# Shaping a minibinder against a Myxococcota EGF-like domain-containing protein

The starting design is a 66-residue, three-helix minibinder that lays its second helix across a loop-rich surface of its target, an EGF-like domain-containing protein from Myxococcota.

Target sequence: MKKLTSESSQRGGSSRSSQRSGLFMLAVASLGLIALGCESGGVGDPCIPEDEYNPSFSSFSSEEVNVESRSFQCETRVCLVNKFQGRVSCPYGSQGQNENGDADPTSLCPIPGTSPDSTALEDKVTAAVTPQQVDRREDDAVYCSCRCANAQGGTDDGANYCECPSGFSCEKLVDDVGLGGTQLAGSYCVREGTNKVGTGAECNSVQENCPPKYEY

Starting design: QNPRLFRMVDYLLEKLIGPGKHVSEIPDKDSKIRVVLRVVFYLRKEGFSEEEIEEFLREYKRRYMQ

Backbone model:
């Protein structure tokens, strides 16, 4: 995954900022380097939700939370979608195929990792895709995260939990629905000030108001 | 059982996991749970009651989580 604006806007490579003396690192570096439970490095890195590879998947809803706990894109293994409308790979959306399959393939959203210019229908999203919102883009809502508490807000049940890095807070996002195997339920690291629903206008390709931030 | 509920569930599952695909093809438990969380979200958005959602959860658990 690459960012089209080429800016590394997050704290990537953060270990360089911790060059304090080795004596102070006796306690801090051990704790920092041996993350207590889950790895917290890579929190905030961009990710592509697995659903976007499904050509029949329309888009995420603005109130939806989706957690992918097996993401190979993330050091944390978690790709979080937090109250994000649309697809990261297709900011302006698409009307999708009609029932006859007559839509021009170049008018369809590309499946991530394929050329936007492809005319092969298997490279395209056939479902209608809702545009993103101008006030709620992927930097605030779709990124690598980690589980920081269980559904009760605790961390002492024997499972692995991360500490959220600077700029992130541990927020309850996923309810326990009683299906067993509840490693998804609980709290995740969320960029501070961003745990909210977008309220802005939809992205509009004529206005070019939502340029892609990453190459998907 | 509640036919309006399960027609909506069938529609949602097809949209979430793809046409011609079945929940049994999802290989792991966490991915199955993720799908159900999204179904629950959309059922609430469509106005189904919490009792109806619990009926869905019981049936999904019975069919796919054991």
């Amino acid at each position: 995954m690459k960012k089209l604006t080429s800016e590394s806007s997050q704290r990537g490579g953060s270990s360089r900022s911790s060059q304090r003396s080795g004596l102070f690192m006796l306690a801090v570096a051990s704790l920092g380097l041996i993350a207590l439970g889950c790895e917290s490095g890579g929190v905030g890195d961009p990710c592509i939700p697995e659903d976007e590879y499904n050509p029949s998947f329309s888009s995420f809803s603005s109130e939806e939370v989706n957690v992918e706990s097996r993401s190979f894109q993330c050091e944390t293994r978690v790709c979080l979608v937090n109250k994000f409308q649309g697809r990261v790979s297709c900011p302006y959306g698409s009307q999708g195929q009609n029932e006859n399959g007559d839509a021009d393939p170049t008018s369809l959203c590309p499946i991530p990792g394929t050329s936007p210019d492809s005319t092969a229908l298997e490279d395209k999203v056939t479902a209608a895709v809702t545009p993103q919102q101008v006030d709620r883009r992927e930097d605030d809502a779709v990124y690598c995260s980690c589980r920081c508490a269980n559904a009760q807000g605790g961390t002492d049940d024997g499972a692995n939990y991360c500490e959220c890095p600077s700029g992130f807070s541990c927020e309850k996002l996923v309810d326990d629905v009683g299906l067993g195997g509840t490693q998804l339920a609980g709290s995740y690291c969320v960029r501070e000030g961003t745990n909210k629903v977008g309220t802005g206008a939809e992205c509009n390709s004529v206005q070019e108001n939502c340029p892609p931030k990453y190459e998907y | 059982q509640n036919p309006r509920l399960f027609r909506m569930v069938d529609y949602l599952l097809e949209k979430l996991i793809g046409p011609g695909k079945h929940v049994s093809e999802i290989p792991d438990k966490d991915s199955k749970i993720r799908v159900v969380l999204r179904v629950v979200f959309y059922l609430r958005k469509e106005g189904f009651s919490e009792e109806e959602i619990e009926e869905f959860l019981r049936e999904y658990k019975r069919r796919y989580m054991q």

In helix 2, binder R34 forms a salt bridge with target D51, and R38 pairs with target D51 and E64. Binder F41, Y42 and K45 meet the target stretch from S61 to E64, while D28 and D30 face target R70 and S69. Binder I33, V36 and L37, with L57 and K61 from helix 3, lie against a target loop bearing the hydrophobic V177, L179 and L184.

Nothing here is measured: the structures are models, and every verdict on binding is predicted by scoring their interfaces. Each candidate is made from and compared with the working design, the best one so far.

## The polar face, from target D51 to R70

The first candidate combines K15->R and D28->Y. K15, in helix 1, grazes target N54, S56 and F57, and D28, in the loop before helix 2, forms a salt bridge with target R70. The pair is superior by the score and enters the working design. R15 stays peripheral, Y28 rests on R70 without the charge pairing, and binder R38 loses contact with target F57. An aromatic ring may suit the flat, charged end of arginine, though neither mutation is tested alone.

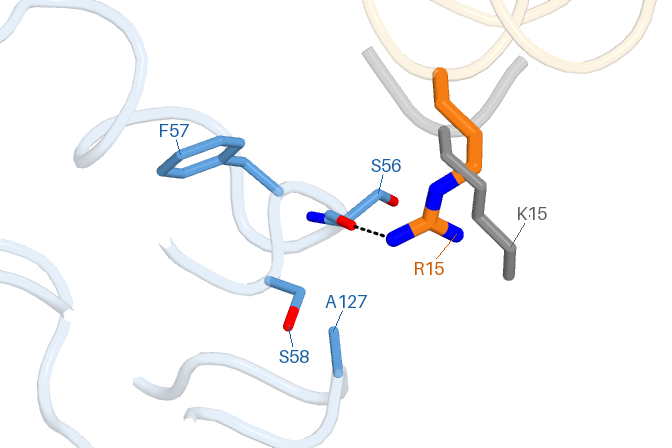
K15->R near target S56, F57 and S58, with the old side chain gray, the new one orange and target residues blue. Throughout, dashed lines are the polar contacts of just the one model drawn; the description keeps to bonds found in a majority of the models.

Next come R38->M and Y60->R. R38 pairs with target D51 and E64, whereas Y60, in helix 3, has no lasting contact. This candidate ranks far worse, and the model cannot place it reliably. Methionine offers those acids no positive charge, a likely cause, although Y60->R may contribute.

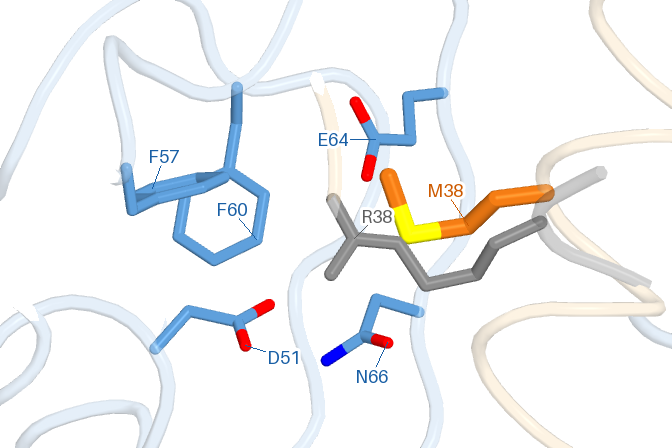
R38->M beside target D51, F57, F60 and E64.

R34->Y and R38->V replace both arginines that face target D51. R34 also hydrogen-bonds to target N66 and leans on E68. The modelled interaction gets much weaker, leaving no dependable binding geometry. Neutral side chains presumably leave this acidic patch without the partners it needs.

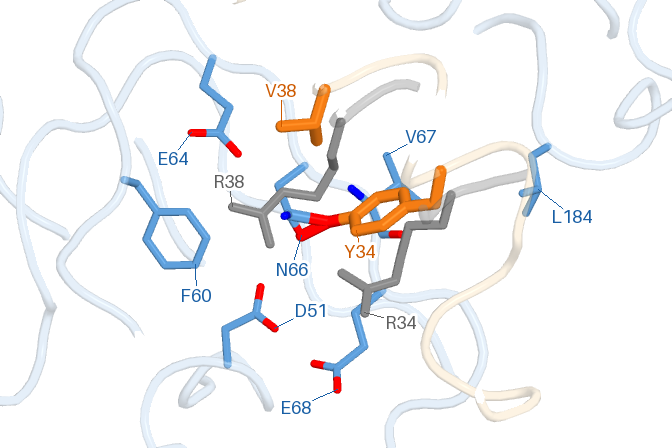
R34->Y and R38->V among target D51, E64, N66 and E68.

Y28->Q changes the ring lying on target R70, and R38->N changes the partner of target D51 and E64. The result is a far poorer predicted binder whose position is uncertain. Asparagine is polar but short and neutral, which suggests that hydrogen-bonding ability cannot replace arginine's reach and charge, though the lost tyrosine may matter too.

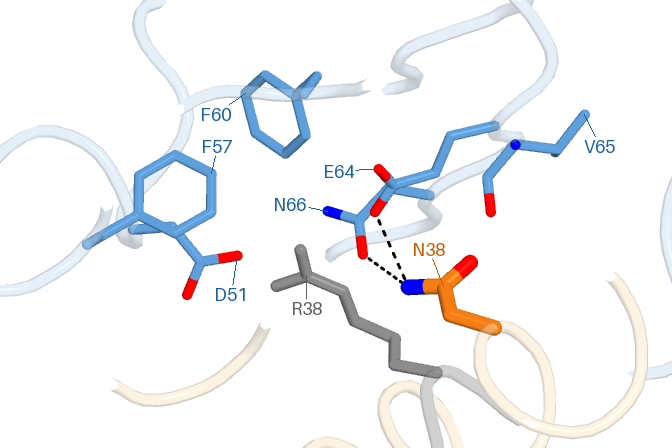
R38->N with target D51, F60, E64 and N66.

Another candidate pairs D30->H with L57->M. In the working design, D30 hydrogen-bonds to target S69 and forms a salt bridge with R70, while L57 touches target V177. It is markedly inferior by the score. No trustworthy arrangement emerges to explain this, but removing the negative charge beside R70 is a plausible cost.

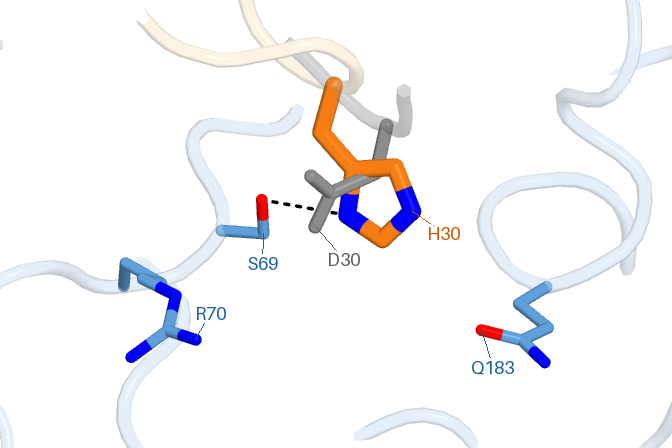
D30->H near target S69, R70 and Q183.

D30->Q alters the same partner of S69 and R70, this time with F41->G, which removes a ring lying across target S61, E63 and E64. A much weaker binder is expected, and its placement is again unresolved. Glutamine lacks the charge, and glycine both gives up surface contact and tends to loosen helices, so either could be responsible.

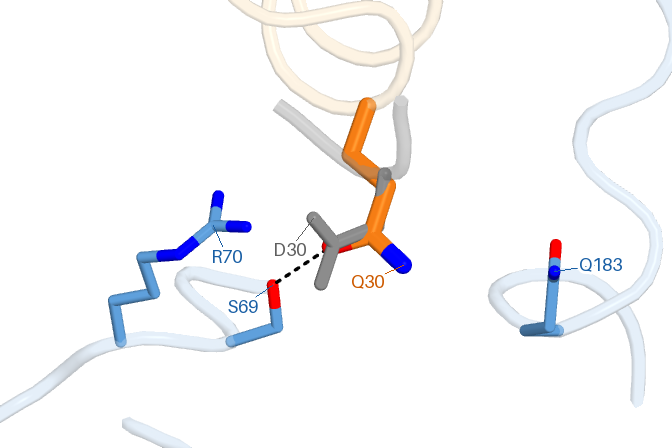
D30->Q beside target S69, R70 and Q183.

## Target R70 and the hydrophobic loop

K29->L and L57->H both face the hydrophobic loop, where K29 skims target L179, G180 and G181 and L57 meets target V177. The candidate ranks worse. L29 only brushes target Q183, and H57 contacts both V177 and L179. Despite that wider contact, a polar ring is probably a poorer match for these side chains than leucine.

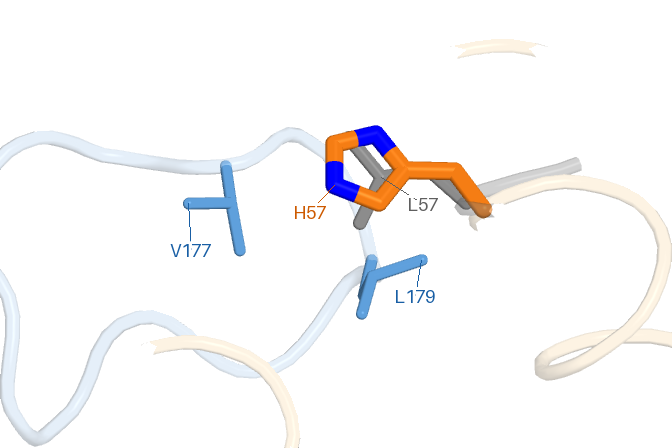
L57->H against target V177 and L179.

Y28->Q returns alongside I33->Y. Y28 sits against target R70, and I33 against target L179 and L184. The modelled interaction gets weaker. Yet Q28 gains a hydrogen bond to R70, and Y33 keeps the leucine contacts while bonding to the target backbone at D175 and V177. New hydrogen bonds may not repay the cost of stripping water from polar groups or fitting in a larger ring.

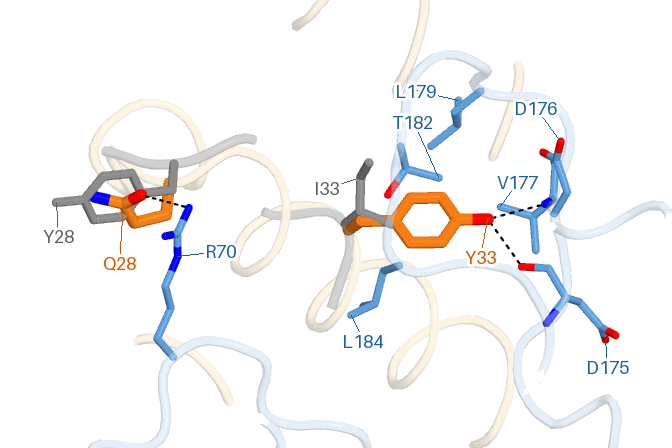
I33->Y and Y28->Q with target R70, D175, V177, L179 and L184.

Y28->R and K29->Y alter neighbors, one touching target R70 and the other at the fringe of the loop around target L179. Together they make a far poorer predicted binder. Y29 hydrogen-bonds to the L179 backbone, but R28 puts a positive charge next to R70, and that repulsion probably outweighs any gain.

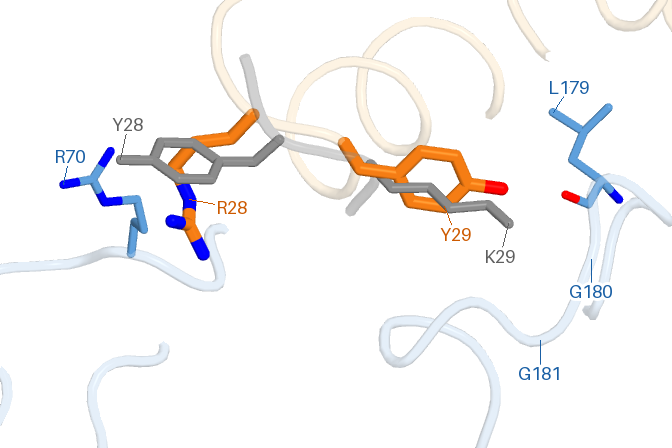
K29->Y and Y28->R near target R70, L179 and G180.

Y28->D restores the starting aspartate in place of the ring on target R70, while D30->I replaces the partner of target S69 and R70. This combination ranks far worse. D28 regains its salt bridge, and I30 lies against target G181, Q183 and L184 instead. An acid at 28 apparently cannot stand in for one at 30, consistent with the histidine and glutamine candidates.

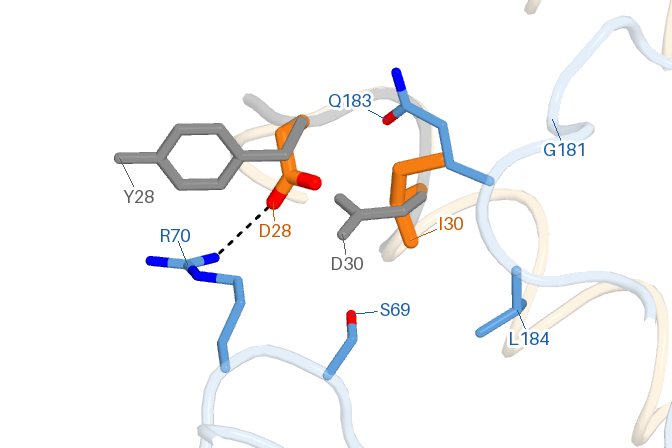
D30->I and Y28->D among target S69, R70, Q183 and L184.

S31->D and K45->E put acids at opposite ends of helix 2, where S31 lightly touches target R70 and K45 grazes target S61 and E63. The score is essentially unchanged, so neither is kept. D31 forms a salt bridge with R70, and E45 hydrogen-bonds to S61 but sits near the negative E63. The effects may cancel, or both may be small.

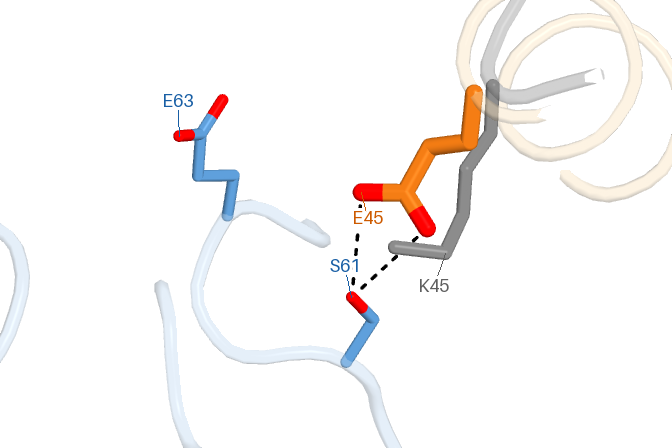
K45->E beside target S61 and E63.

L37->T shortens a side chain resting on target V177, and Y60->E changes one with no stable contact. The candidate is inferior by the score. T37 still reaches V177 and E60 finds no partner, while binder L57 loses V177 and R38 gains contact with target N66. The smaller, more polar threonine may weaken the hydrophobic cluster around V177.

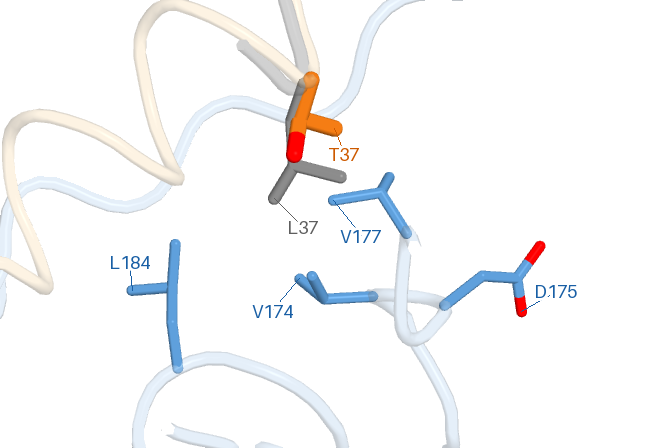
L37->T near target V174, V177 and L184.

## The rim near target N54 and the surface around L179

L16->I and I17->L exchange isomers at two binder positions with no consistent target contact. The modelled interaction gets stronger, and both are carried forward. Each new side chain only brushes target N54, too little to explain the gain. A subtle change in the binder's own packing is possible.

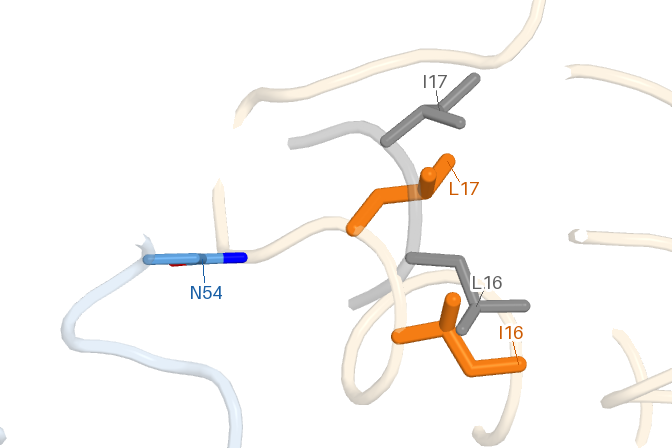
L16->I and I17->L beside target N54.

V36->A and I53->V each trim a side chain. V36 contacts target L179, whereas I53, in helix 3, has no regular partner on the target. This is a better predicted binder and becomes the working design. A36 now hardly reaches L179, but binder L57 and Y60 gain contact with it, and K61 hydrogen-bonds to the backbone of target G178. Together, the smaller residues may let the target loop settle against helix 3.

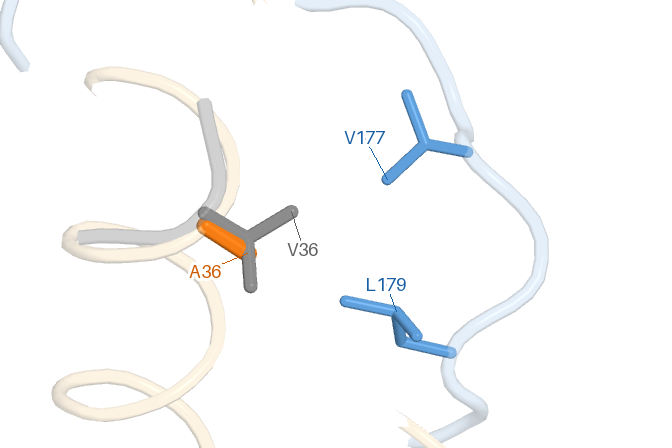
V36->A with target V177 and L179.

K45->E is now combined with L57->F. K45 has no persistent contact at this stage, and L57 lies against target V177 and L179. The candidate ranks worse. F57 keeps those partners, E45 skims target S61, and binder Y42 loses its hydrogen bond to S61. That loss, or a ring too bulky for the site, could explain the decline.

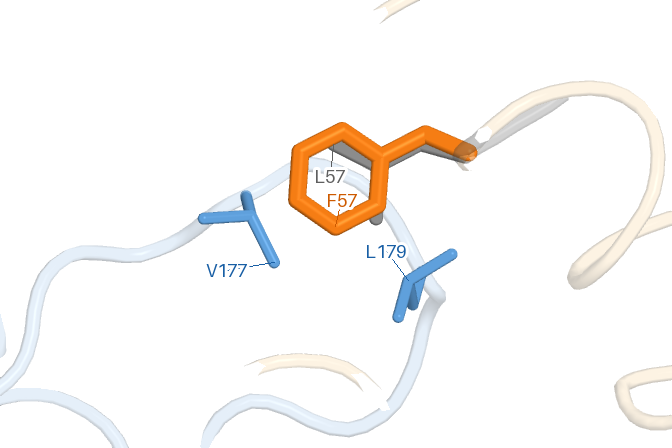
L57->F against target V177 and L179.

## The binder's connecting loop and the start of helix 2

P19->Q and Y28->Q both fall in the loop before helix 2, where P19 grazes target S56 and Y28 covers target R70. A weaker binder is expected. Q19 holds no steady contact, and Q28 still touches R70. Every candidate with glutamine at 28 has fallen behind, hinting that the ring matters, but losing proline's rigidity could also hurt.

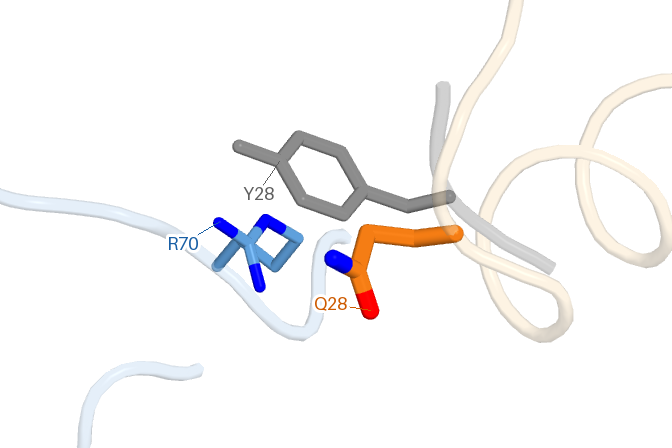
Y28->Q beside target R70.

P27->E and S31->E add negative charge nearby. P27 has no stable target partner, and S31 just reaches target R70. The ranking stays about level, and the working design is retained. E27 remains unengaged and E31 marginal, although binder Y28 gains a hydrogen bond to R70. These acids are probably too peripheral to contribute much.

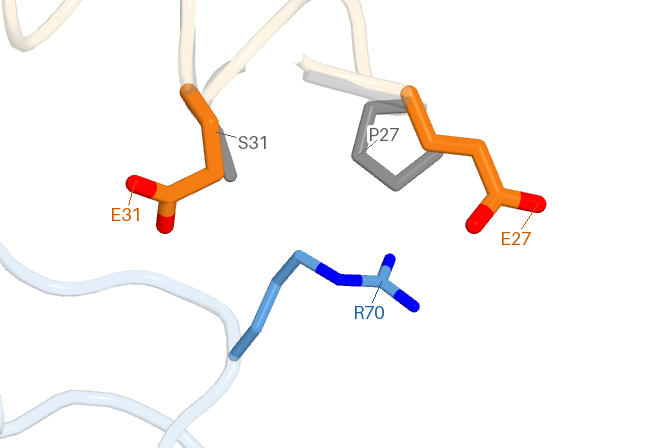
S31->E and P27->E with target R70.

L17->T changes a residue brushing target N54, and R34->Q changes one that engages target D51, N66 and E68. The modelled interaction gets weaker. T17 still brushes N54, and Q34 keeps the hydrogen bond to N66 and touches target V67, but the D51 salt bridge is gone. Binder R15 gains a hydrogen bond to the target S56 backbone and Y42 settles against target E64, apparently without making up for the missing charge.

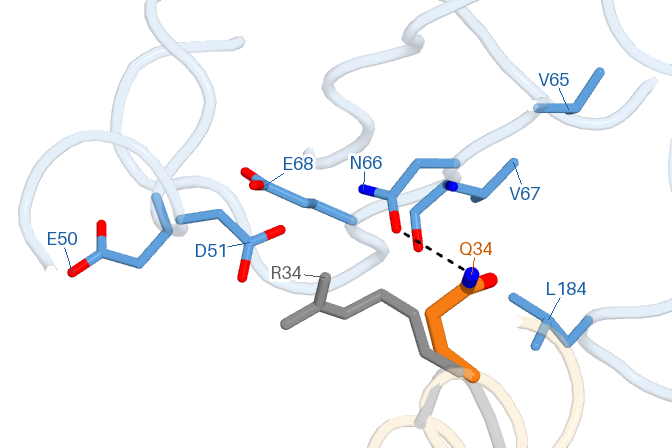
R34->Q among target D51, N66, V67 and E68.

## The whole interface

The best design overall carries K15->R, L16->I, I17->L, D28->Y, V36->A and I53->V, and is a far better predicted binder than the start, with a confidently modelled interface.

Final design: QNPRLFRMVDYLLERILGPGKHVSEIPYKDSKIRVALRVVFYLRKEGFSEEEVEEFLREYKRRYMQ

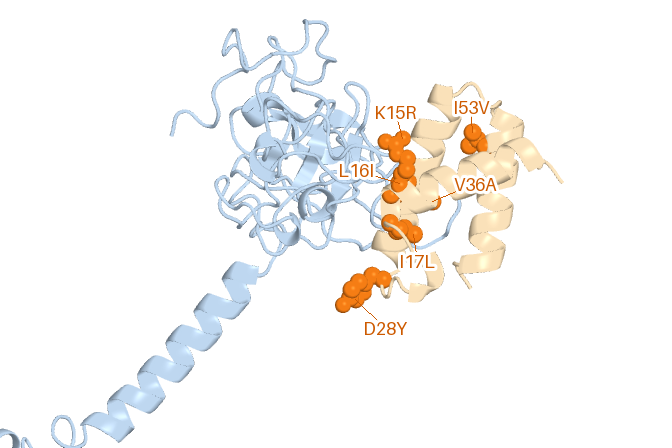
The final complex, with the target pale blue, the binder pale orange and side chains that differ from the start as orange spheres.

Because the mutations come in pairs, preferences at single positions are inferences. On the polar face, the predictions favor long, positive side chains at binder positions 34 and 38, where arginines meet the acidic patch of target D51 and E64. They also favor aspartate at 30 and tyrosine at 28 beside target S69 and R70. Binder F41 and Y42 supply aromatic contact and hydrogen bonds around target S61 and E64.

Against target V177, L179 and L184, the predictions favor aliphatic residues at binder positions 33, 37 and 57, with smaller ones at 36 and 53, an arrangement in which Y60, K61 and M65 also reach L179. They argue against neutralizing binder R34, R38 or D30, placing positive charge beside target R70, or putting polar or bulky replacements into the hydrophobic cluster, even when these add hydrogen bonds.